Designing a nanobody against a Planctomycetota nucleotidyltransferase

The surface this nanobody covers on its target, a Planctomycetota nucleotidyltransferase, is assembled from three stretches of chain: an acidic helix near the N-terminus, the end of another helix with its following loop, and a largely nonpolar loop between two strands. All structures and outcomes here come from computation, not from measurement.

Target sequence: MLNQDYKEMLQILQKHDVDYILVGAYALAAHGYPRSTLDIDIWVKPDKDNSVKLYKALVEFGAPLDGINEDTFKEKGIIFQIGVAPCRIDIITEISGDIKFADAKRRSIKAKFEGISPNILSVDDLIKNK

Starting binder: EVQLVESGGGLVQAGGFLRLSCELRGSTFDNVAVAWFRQAPGKEREFVAGMNEYTDYAEFVKGRFTISRDNAKSTVYLQMSSLKPEDTAIYFCARARGFLLRRKPEDYDYWGRGTQVTVSS

Predicted starting complex, target first:
């Protein structure tokens, strides 16, 4: 079960047509390895159009945006965190394992989380990522 | 039965200071995000500062206002210093629907009645 903030973030990302894949612990949970309290890790496509869409989504979410603009997420290697443990949203433009976003997206699955259908990193890619 | 009760507003001269208090009643303090918003006449409510396990400040008040809490008293404080006439507004305390600090009023589901702050020149 997603907490309220995570659910609303995913709803807003969908509303703004942000290209993303859930990774990390919530991706594991979607494949049948449930977790109790975990950060949510959101891998976003690192390009300019997606960066603009993501920025608008973050403004609608009401995130603290010091140092963030429409170009922030266009390049790989960016990590942006909202909150602190045990309730934190991580937005990242790169994951380990030498995996390209387009390839991972094609391999991803759609899950159902309380009326939201996020793309989830495949089991094979989760293994490569770790 | 969640209630938020603000106090500490008043009239102060420019350059002065005030401390606002917000008591949470009927709610635990665990993973509760509380924020101060303000509303000047003819303007929309705007985020001022918020607190959970971390703090967030609007740019227009950074360096002048400090948010803190006393868990034993279930109270959040806004220490306001270097006050300016443009800080004149009704200040509202609010509790977030979720656990994260967010800057939009629609993300808050419990509101106090507000306390007036007036800064004269």
């Amino acid at each position: 079960m997603l907490n309220q903030d995570y659910k609303e973030m995913l709803q807003i990302l969908q509303k703004h047509d942000v290209d993303y894949i859930l990774v990390g612990a919530y991706a594991l949970a979607a494949h049948g390895y449930p977790r109790s309290t975990l950060d949510i890790d959101i891998w976003v496509k690192p390009d300019k159009d997606n960066s603009v869409k993501l920025y608008k989504a973050l403004v609608e979410f009401g995130a603290p945006l010091d140092g963030i603009n429409e170009d922030t997420f266009k390049e790989k290697g960016i990590i942006f965190q909202i909150g602190v443990a045990p309730c934190r949203i991580d937005i990242i433009t790169e994951i380990s394992g030498d995996i390209k976003f387009a390839d991972a997206k094609r391999r991803s699955i759609k899950a159902k989380f309380e009326g939201i259908s996020p793309n989830i990193l495949s089991v094979d890619d989760l293994i490569k990522n770790k | 039965e969640v209630q938020l009760v603000e106090s500490g507003g008043g009239l102060v001269q420019a350059g002065g200071f005030l401390r606002l208090s917000c008591e949470l009643r009927g709610s635990t303090f665990d993973n509760v995000a509380v924020a101060w918003f303000r509303q000047a006449p003819g303007k929309e409510r705007e985020f001022v500062a918020g607190m959970n396990e971390y703090t967030d400040y609007a740019e227009f008040v950074k360096g002048r206002f400090t948010i803190s809490r006393d868990n034993a008293k279930s109270t959040v404080y806004l220490q306001m210093s270097s006050l300016k006439p443009e800080d004149t507004a009704i200040y509202f305390c609010a509790r977030a629907r979720g656990f994260l600090l967010r800057r939009k009023p629609e993300d808050y589901d419990y509101w106090g009645r507000g306390t007036q702050v007036t800064v004269s020149s």

Numbering is sequential along each chain, with no antibody scheme. At the start, binder CDR3 sets Leu100 among target Phe61, Ile82, Cys87 and Ile89, while its Arg97 pairs with target Glu8 and its Arg102 with both Asp5 and Glu8. From CDR2, Tyr54 lies against target Gly83 and Val84. Each mutant is built on the working design, the best so far, and compared with it.

The G98D+D107L form of the binder is predicted to grip the target far less tightly. Binder Gly98 originally grazes target Asp5, and binder Asp107 sits near the like-charged Glu8. The mutant cannot be placed reliably, so its contacts are unknown. A new carboxylate beside Asp5 may be repelled, but the two mutations are not separated.

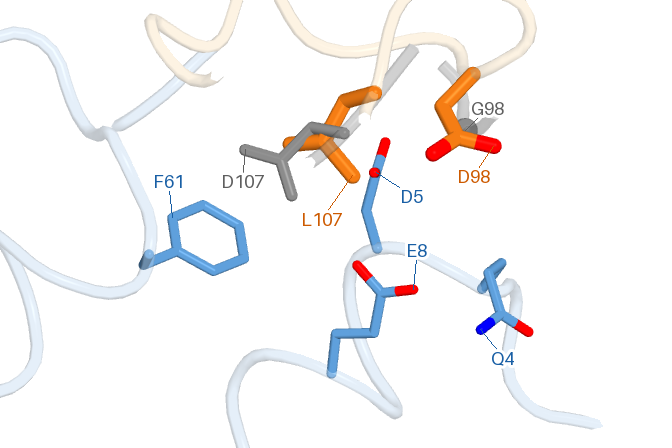
G98D+D107L near target Gln4, Asp5, Glu8 and Phe61, with old side chains gray, new ones orange and target residues blue. Throughout, dashed lines are the polar contacts of just the one model drawn; only those that persist from model to model count as bonds in the text.

Next comes N31G+G98D, predicted to be much looser than the working design. Binder Asn31, in CDR1, only brushes target Pro86 beforehand, and again no dependable complex emerges. Suspicion falls on the shared G98D, although it is not tested alone.

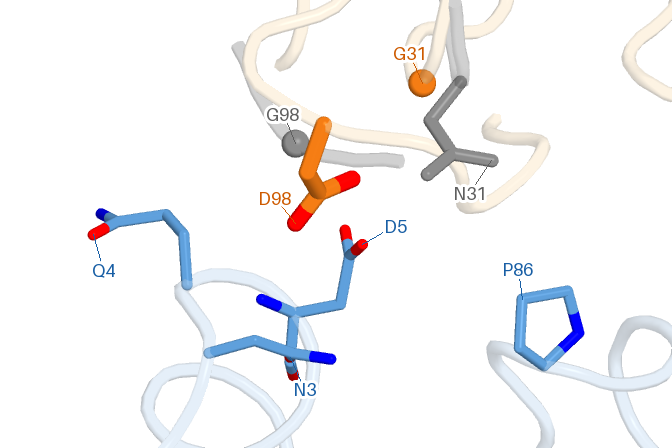
N31G+G98D laid onto the earlier design's pose, with target Asn3, Gln4, Asp5 and Pro86.

L101D in the binder produces far looser predicted binding. Leu101 has only glancing contact with target Gly62 and Pro64, yet with aspartate the binding position becomes uncertain. The charge may suit this acidic surface poorly, or disturb the shape of CDR3.

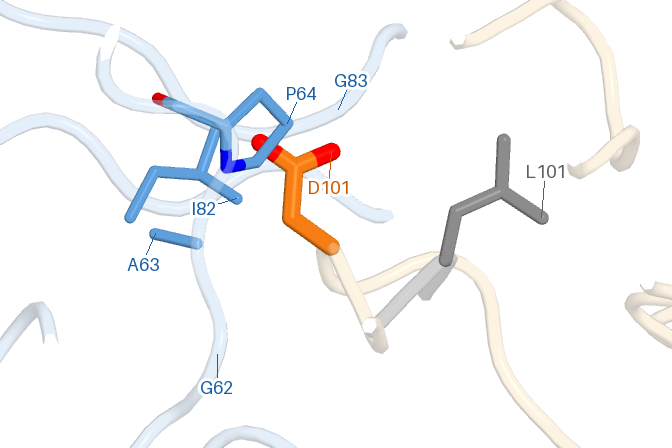
L101D laid onto the earlier design's pose, with target Gly62, Pro64 and Ile82.

Mutant G98E+K104R shows a loss in computed affinity. Binder residue 104 trades contact with target Glu60 for a salt bridge to Glu8, but Glu98 presses against target Gln4 and the like-charged Asp5. Elsewhere, binder Leu100 loses target Cys87, although CDR2 gains contacts at Gly83 and Val84. Charge repulsion at 98 would fit all three mutants carrying an acid there.

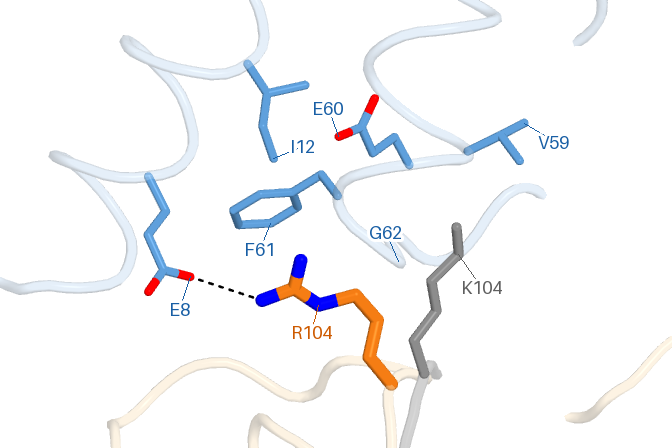
K104R with target Glu8, Val59, Glu60 and Phe61.

What is modeled now is E53M, and it appears to enhance binding. Binder Glu53 hardly reaches target Val84, whereas methionine rests against Pro86. A flexible, nonpolar side chain plausibly suits this nonpolar loop better than a carboxylate does. E53M enters the working design.

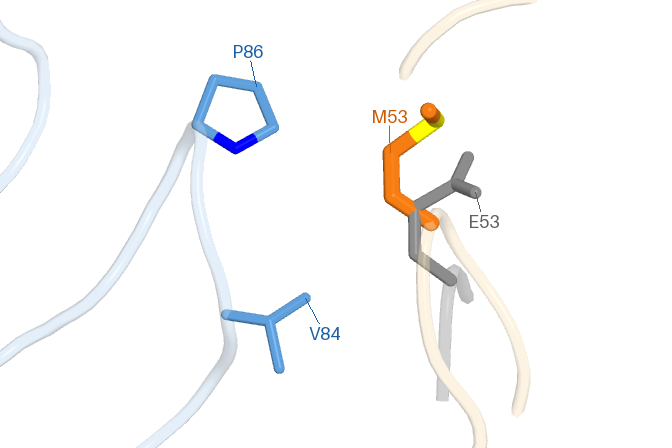
E53M with target Val84 and Pro86.

The E59R+D107H form is predicted to grip more tightly. Binder Glu59 lies near target Asp66, and arginine turns that like-charge pairing into a salt bridge. His107 removes an acid from beside target Glu8 and hydrogen-bonds to the backbone of Glu60 and Phe61, while binder Lys104 gains contact with target Val59. Either mutation could help, and both are kept.

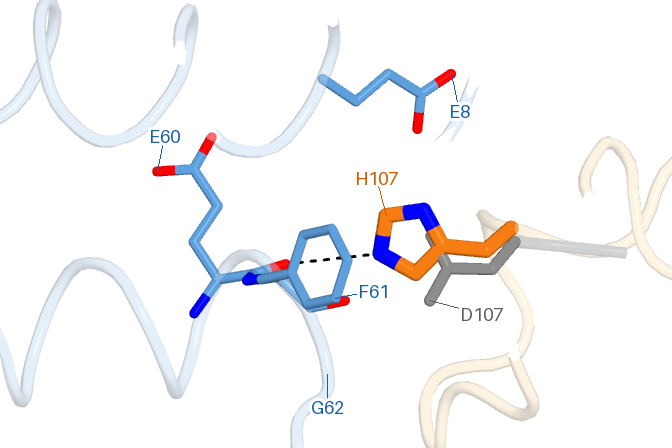
D107H with target Glu8, Glu60, Phe61 and Gly62.

Now take F99R+L100I, which is expected to be tighter than the working design. Both binder positions keep their backbone hydrogen bonds to target Asp5, and Arg99 touches Cys87 as phenylalanine does. Ile100 retains the contacts of leucine, apart from target Ile82 in this model. These contacts do not explain the gain, though added positive charge near an acidic helix may contribute. Both mutations carry forward.

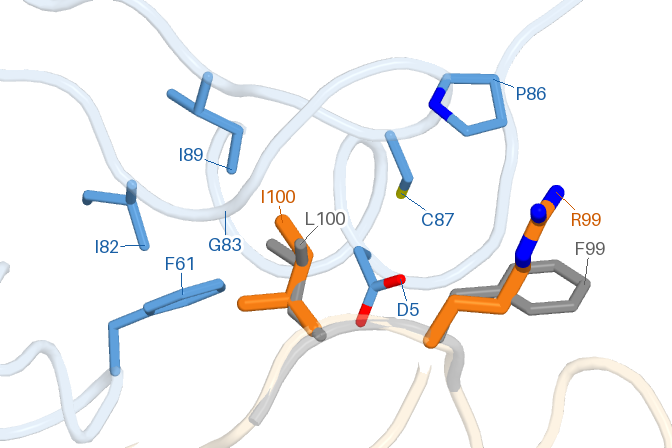
F99R+L100I with target Asp5, Phe61, Ile82, Cys87 and Ile89.

D56V+K104N, compared with the working design, gives much looser predicted binding. Binder residue 56 skims target Pro64 before and after. Lys104 lies along target Val59 and Gly62, whereas asparagine hydrogen-bonds to the backbone of Val59 and Glu60. Losing a long, positive side chain may outweigh those bonds, but the valine could also be responsible.

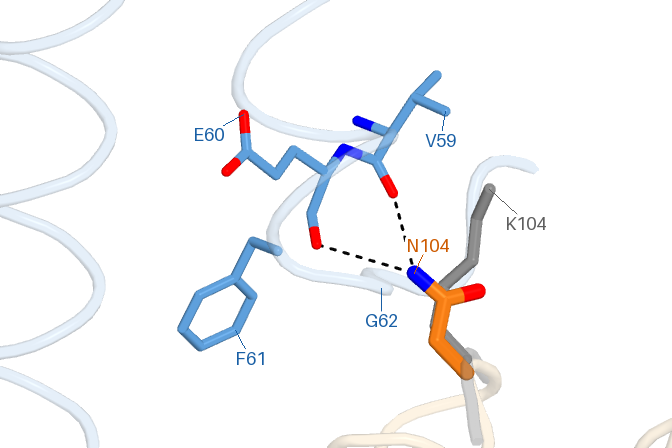
K104N with target Val59, Glu60, Phe61 and Gly62.

Mutant R103Y loses predicted affinity. In the working design, binder Arg103 makes a backbone-to-backbone hydrogen bond with target Gly62, leans on Pro64 and forms a salt bridge with Asp66. Tyrosine keeps the first two, which points to the lost charge pair as the cost.

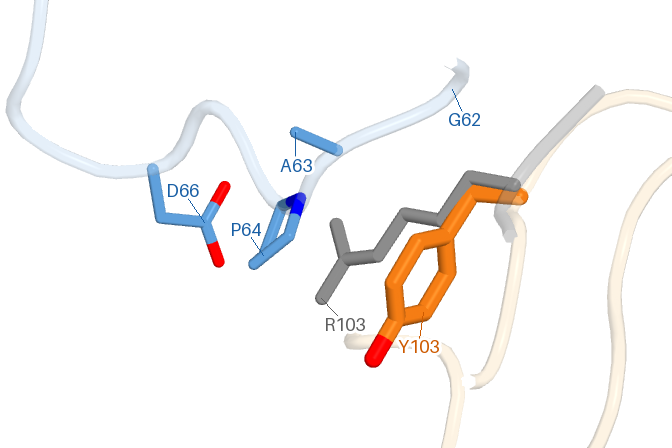
R103Y with target Gly62, Pro64 and Asp66.

When Y54S+R59K is modeled, it appears to impair binding severely. Serine at binder position 54 scarcely reaches target Val84, where the tyrosine ring covers both Gly83 and Val84. Lys59, though still positive, does not maintain the salt bridge to target Asp66. Binder Lys104 gains a hydrogen bond to the backbone of target Val59, but CDR2 gives up two holds, and their separate costs are unknown.

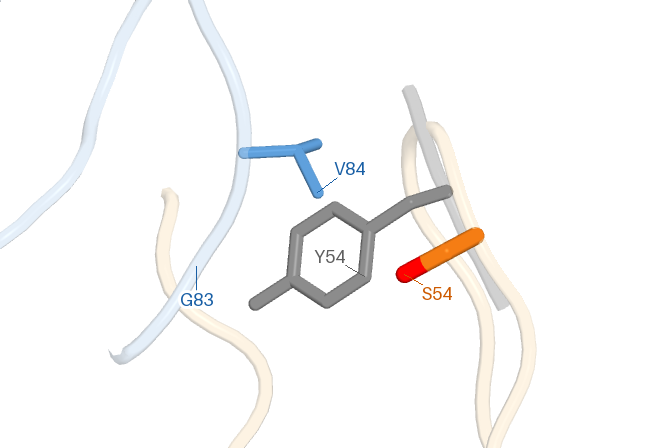
Y54S with target Gly83 and Val84.

The R97K+R103I form is expected to grip far less tightly. Binder Arg97 touches target Gln4 and pairs with Glu8, while lysine makes no lasting contact. Ile103 keeps the backbone bond to target Gly62 and lies against Gly62 and Pro64, but cannot pair with Asp66. Two salt bridges go together, and a hydrogen bond gained from binder Lys104 to target Val59 apparently does not compensate.

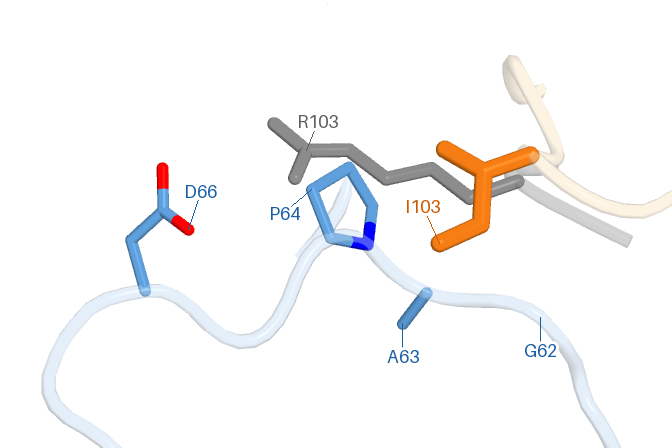
R103I with target Gly62, Pro64 and Asp66.

Consider L101I, predicted to be tighter than the working design. Leucine and isoleucine at this binder position both just graze target Gly62, so the contacts offer no explanation. A side chain branched nearer the backbone might steady CDR3. L101I is kept.

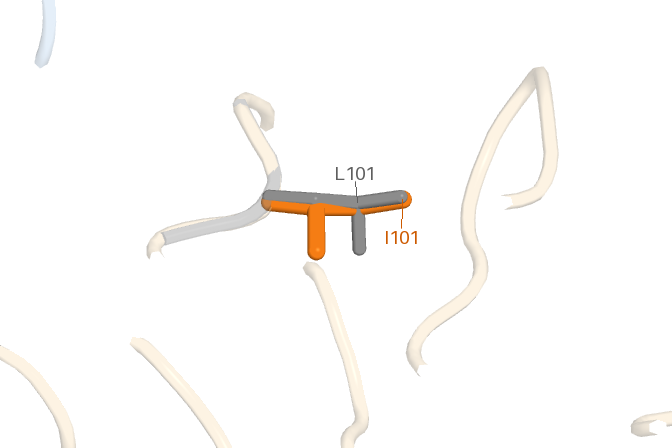
L101I, with no target residue close enough to be drawn.

R102E in the binder produces far looser predicted binding. Arg102 bridges target Asp5 and Glu8, lies against Phe61 and hydrogen-bonds to its backbone. With glutamate, no trustworthy arrangement of the complex is found. The reversal would put a negative charge between two target acids, likely turning attraction into repulsion.

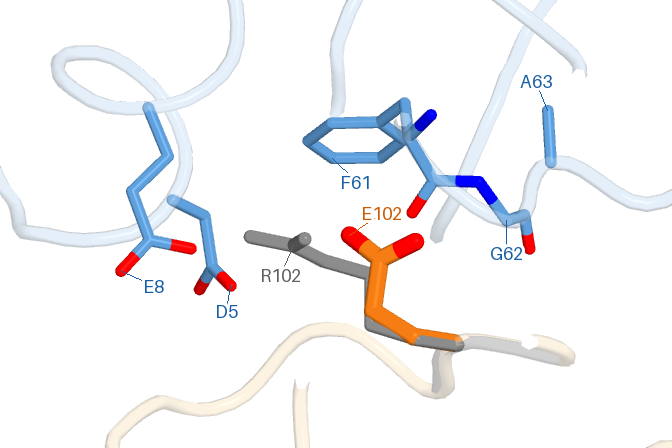
R102E laid onto the earlier design's pose, with target Asp5, Glu8 and Phe61.

Mutant M53Y+R97K shows essentially no change in computed affinity. Binder Met53 contacts only target Pro86, while tyrosine spreads over Val84, Pro86 and Cys87 and hydrogen-bonds to the backbone of Val84 and Cys87. Binder Lys97 again lacks the bridge to target Glu8. A gain may cancel a loss, or both may be small. Neither mutation is adopted.

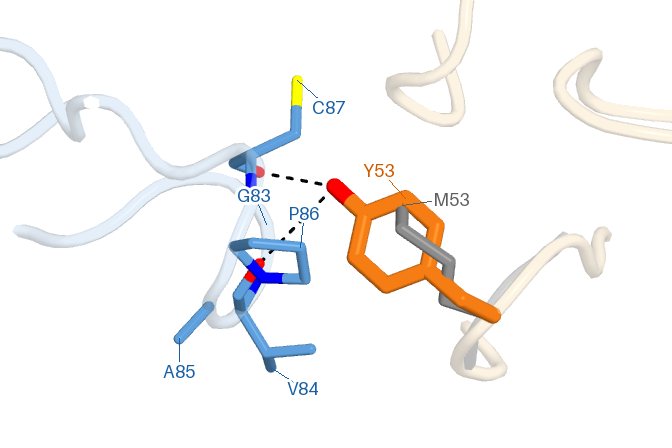
M53Y with target Val84, Pro86 and Cys87.

Modeling D56P suggests that it impairs binding. Binder Asp56 has only marginal contact with target Pro64, and proline has no stable contact at all. Binder Arg103 also moves against target Gly62 and loses its salt bridge to Asp66. The effect may therefore be indirect, with Asp56 helping to position neighboring binder residues.

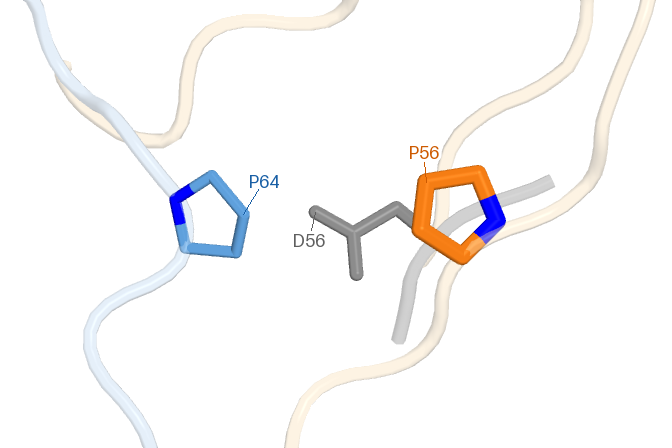
D56P with target Pro64.

The R103Y form, built this time on the design carrying L101I, is predicted to grip less tightly. Binder Tyr103 keeps the backbone bond and lies against target Gly62 and Pro64, but the salt bridge to Asp66 is again missing. Extra surface contact seems a poor substitute for it.

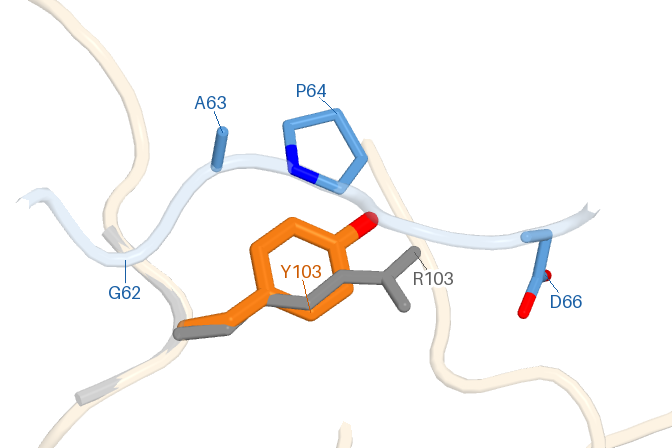
R103Y with target Gly62, Ala63, Pro64 and Asp66.

Turn to K104D, expected to be looser than the working design. Binder Lys104 rests along target Val59 and Gly62, and the shorter aspartate hardly meets either. Reduced reach and a negative charge near target Glu60 may both matter.

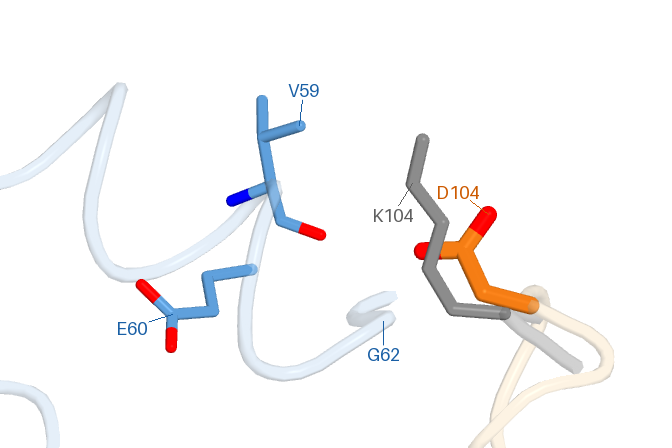
K104D with target Val59, Glu60 and Gly62.

I100N produces much looser predicted binding. In the working design, binder Ile100 nestles among target Phe61, Ile82, Cys87 and Ile89, next to Asp5. Asparagine keeps its contacts with Asp5 and Cys87 and adds a hydrogen bond to the Cys87 backbone, but loses Phe61 and both isoleucines. One polar bond apparently cannot repay the loss of this hydrophobic contact.

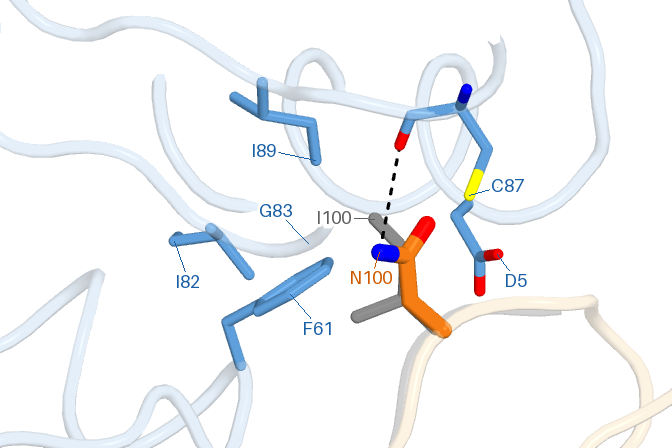
I100N with target Asp5, Phe61, Ile82, Cys87 and Ile89.

The best design overall carries E53M+E59R+F99R+L100I+L101I+D107H. It is predicted to bind far better than the starting nanobody, with a confidently modeled interface.

Final binder: EVQLVESGGGLVQAGGFLRLSCELRGSTFDNVAVAWFRQAPGKEREFVAGMNMYTDYARFVKGRFTISRDNAKSTVYLQMSSLKPEDTAIYFCARARGRIIRRKPEHYDYWGRGTQVTVSS

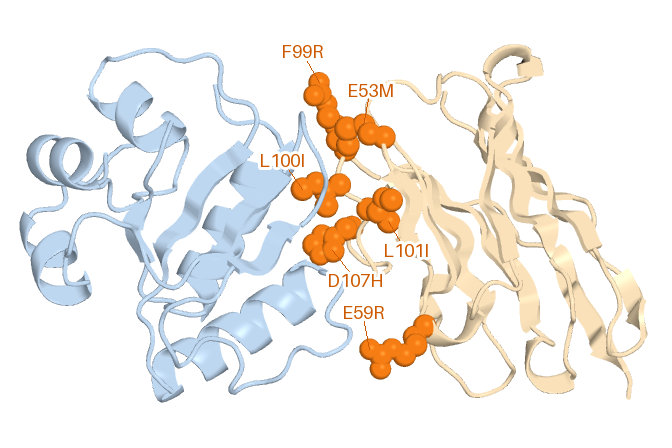
The final complex, with the target pale blue, the binder pale orange and side chains that differ from the start as orange spheres.

For this target, the predictions favor a hydrophobic anchor flanked by positive charge. Binder position 100 wants a branched, nonpolar side chain against target Phe61, Ile82, Cys87 and Ile89, and isoleucine is preferred next door at 101. Arginine is favored at 102 for target Asp5 and Glu8, and at 103 for Asp66. On evidence from paired mutations, it also suits 59 and 99, and perhaps 97, while histidine suits 107. Lysine at 104 lies along target Val59 and Gly62, and Met53 and Tyr54 supply bulky, uncharged side chains for the loop from target Gly83 to Pro86.

The predictions argue against acids at binder positions 101, 102 and 104, and probably 98, as well as a small polar residue at 100, an uncharged one at 103 and proline at 56. They also caution against treating lysine as equivalent to arginine, since it holds neither the salt bridge at 59 nor the one at 97.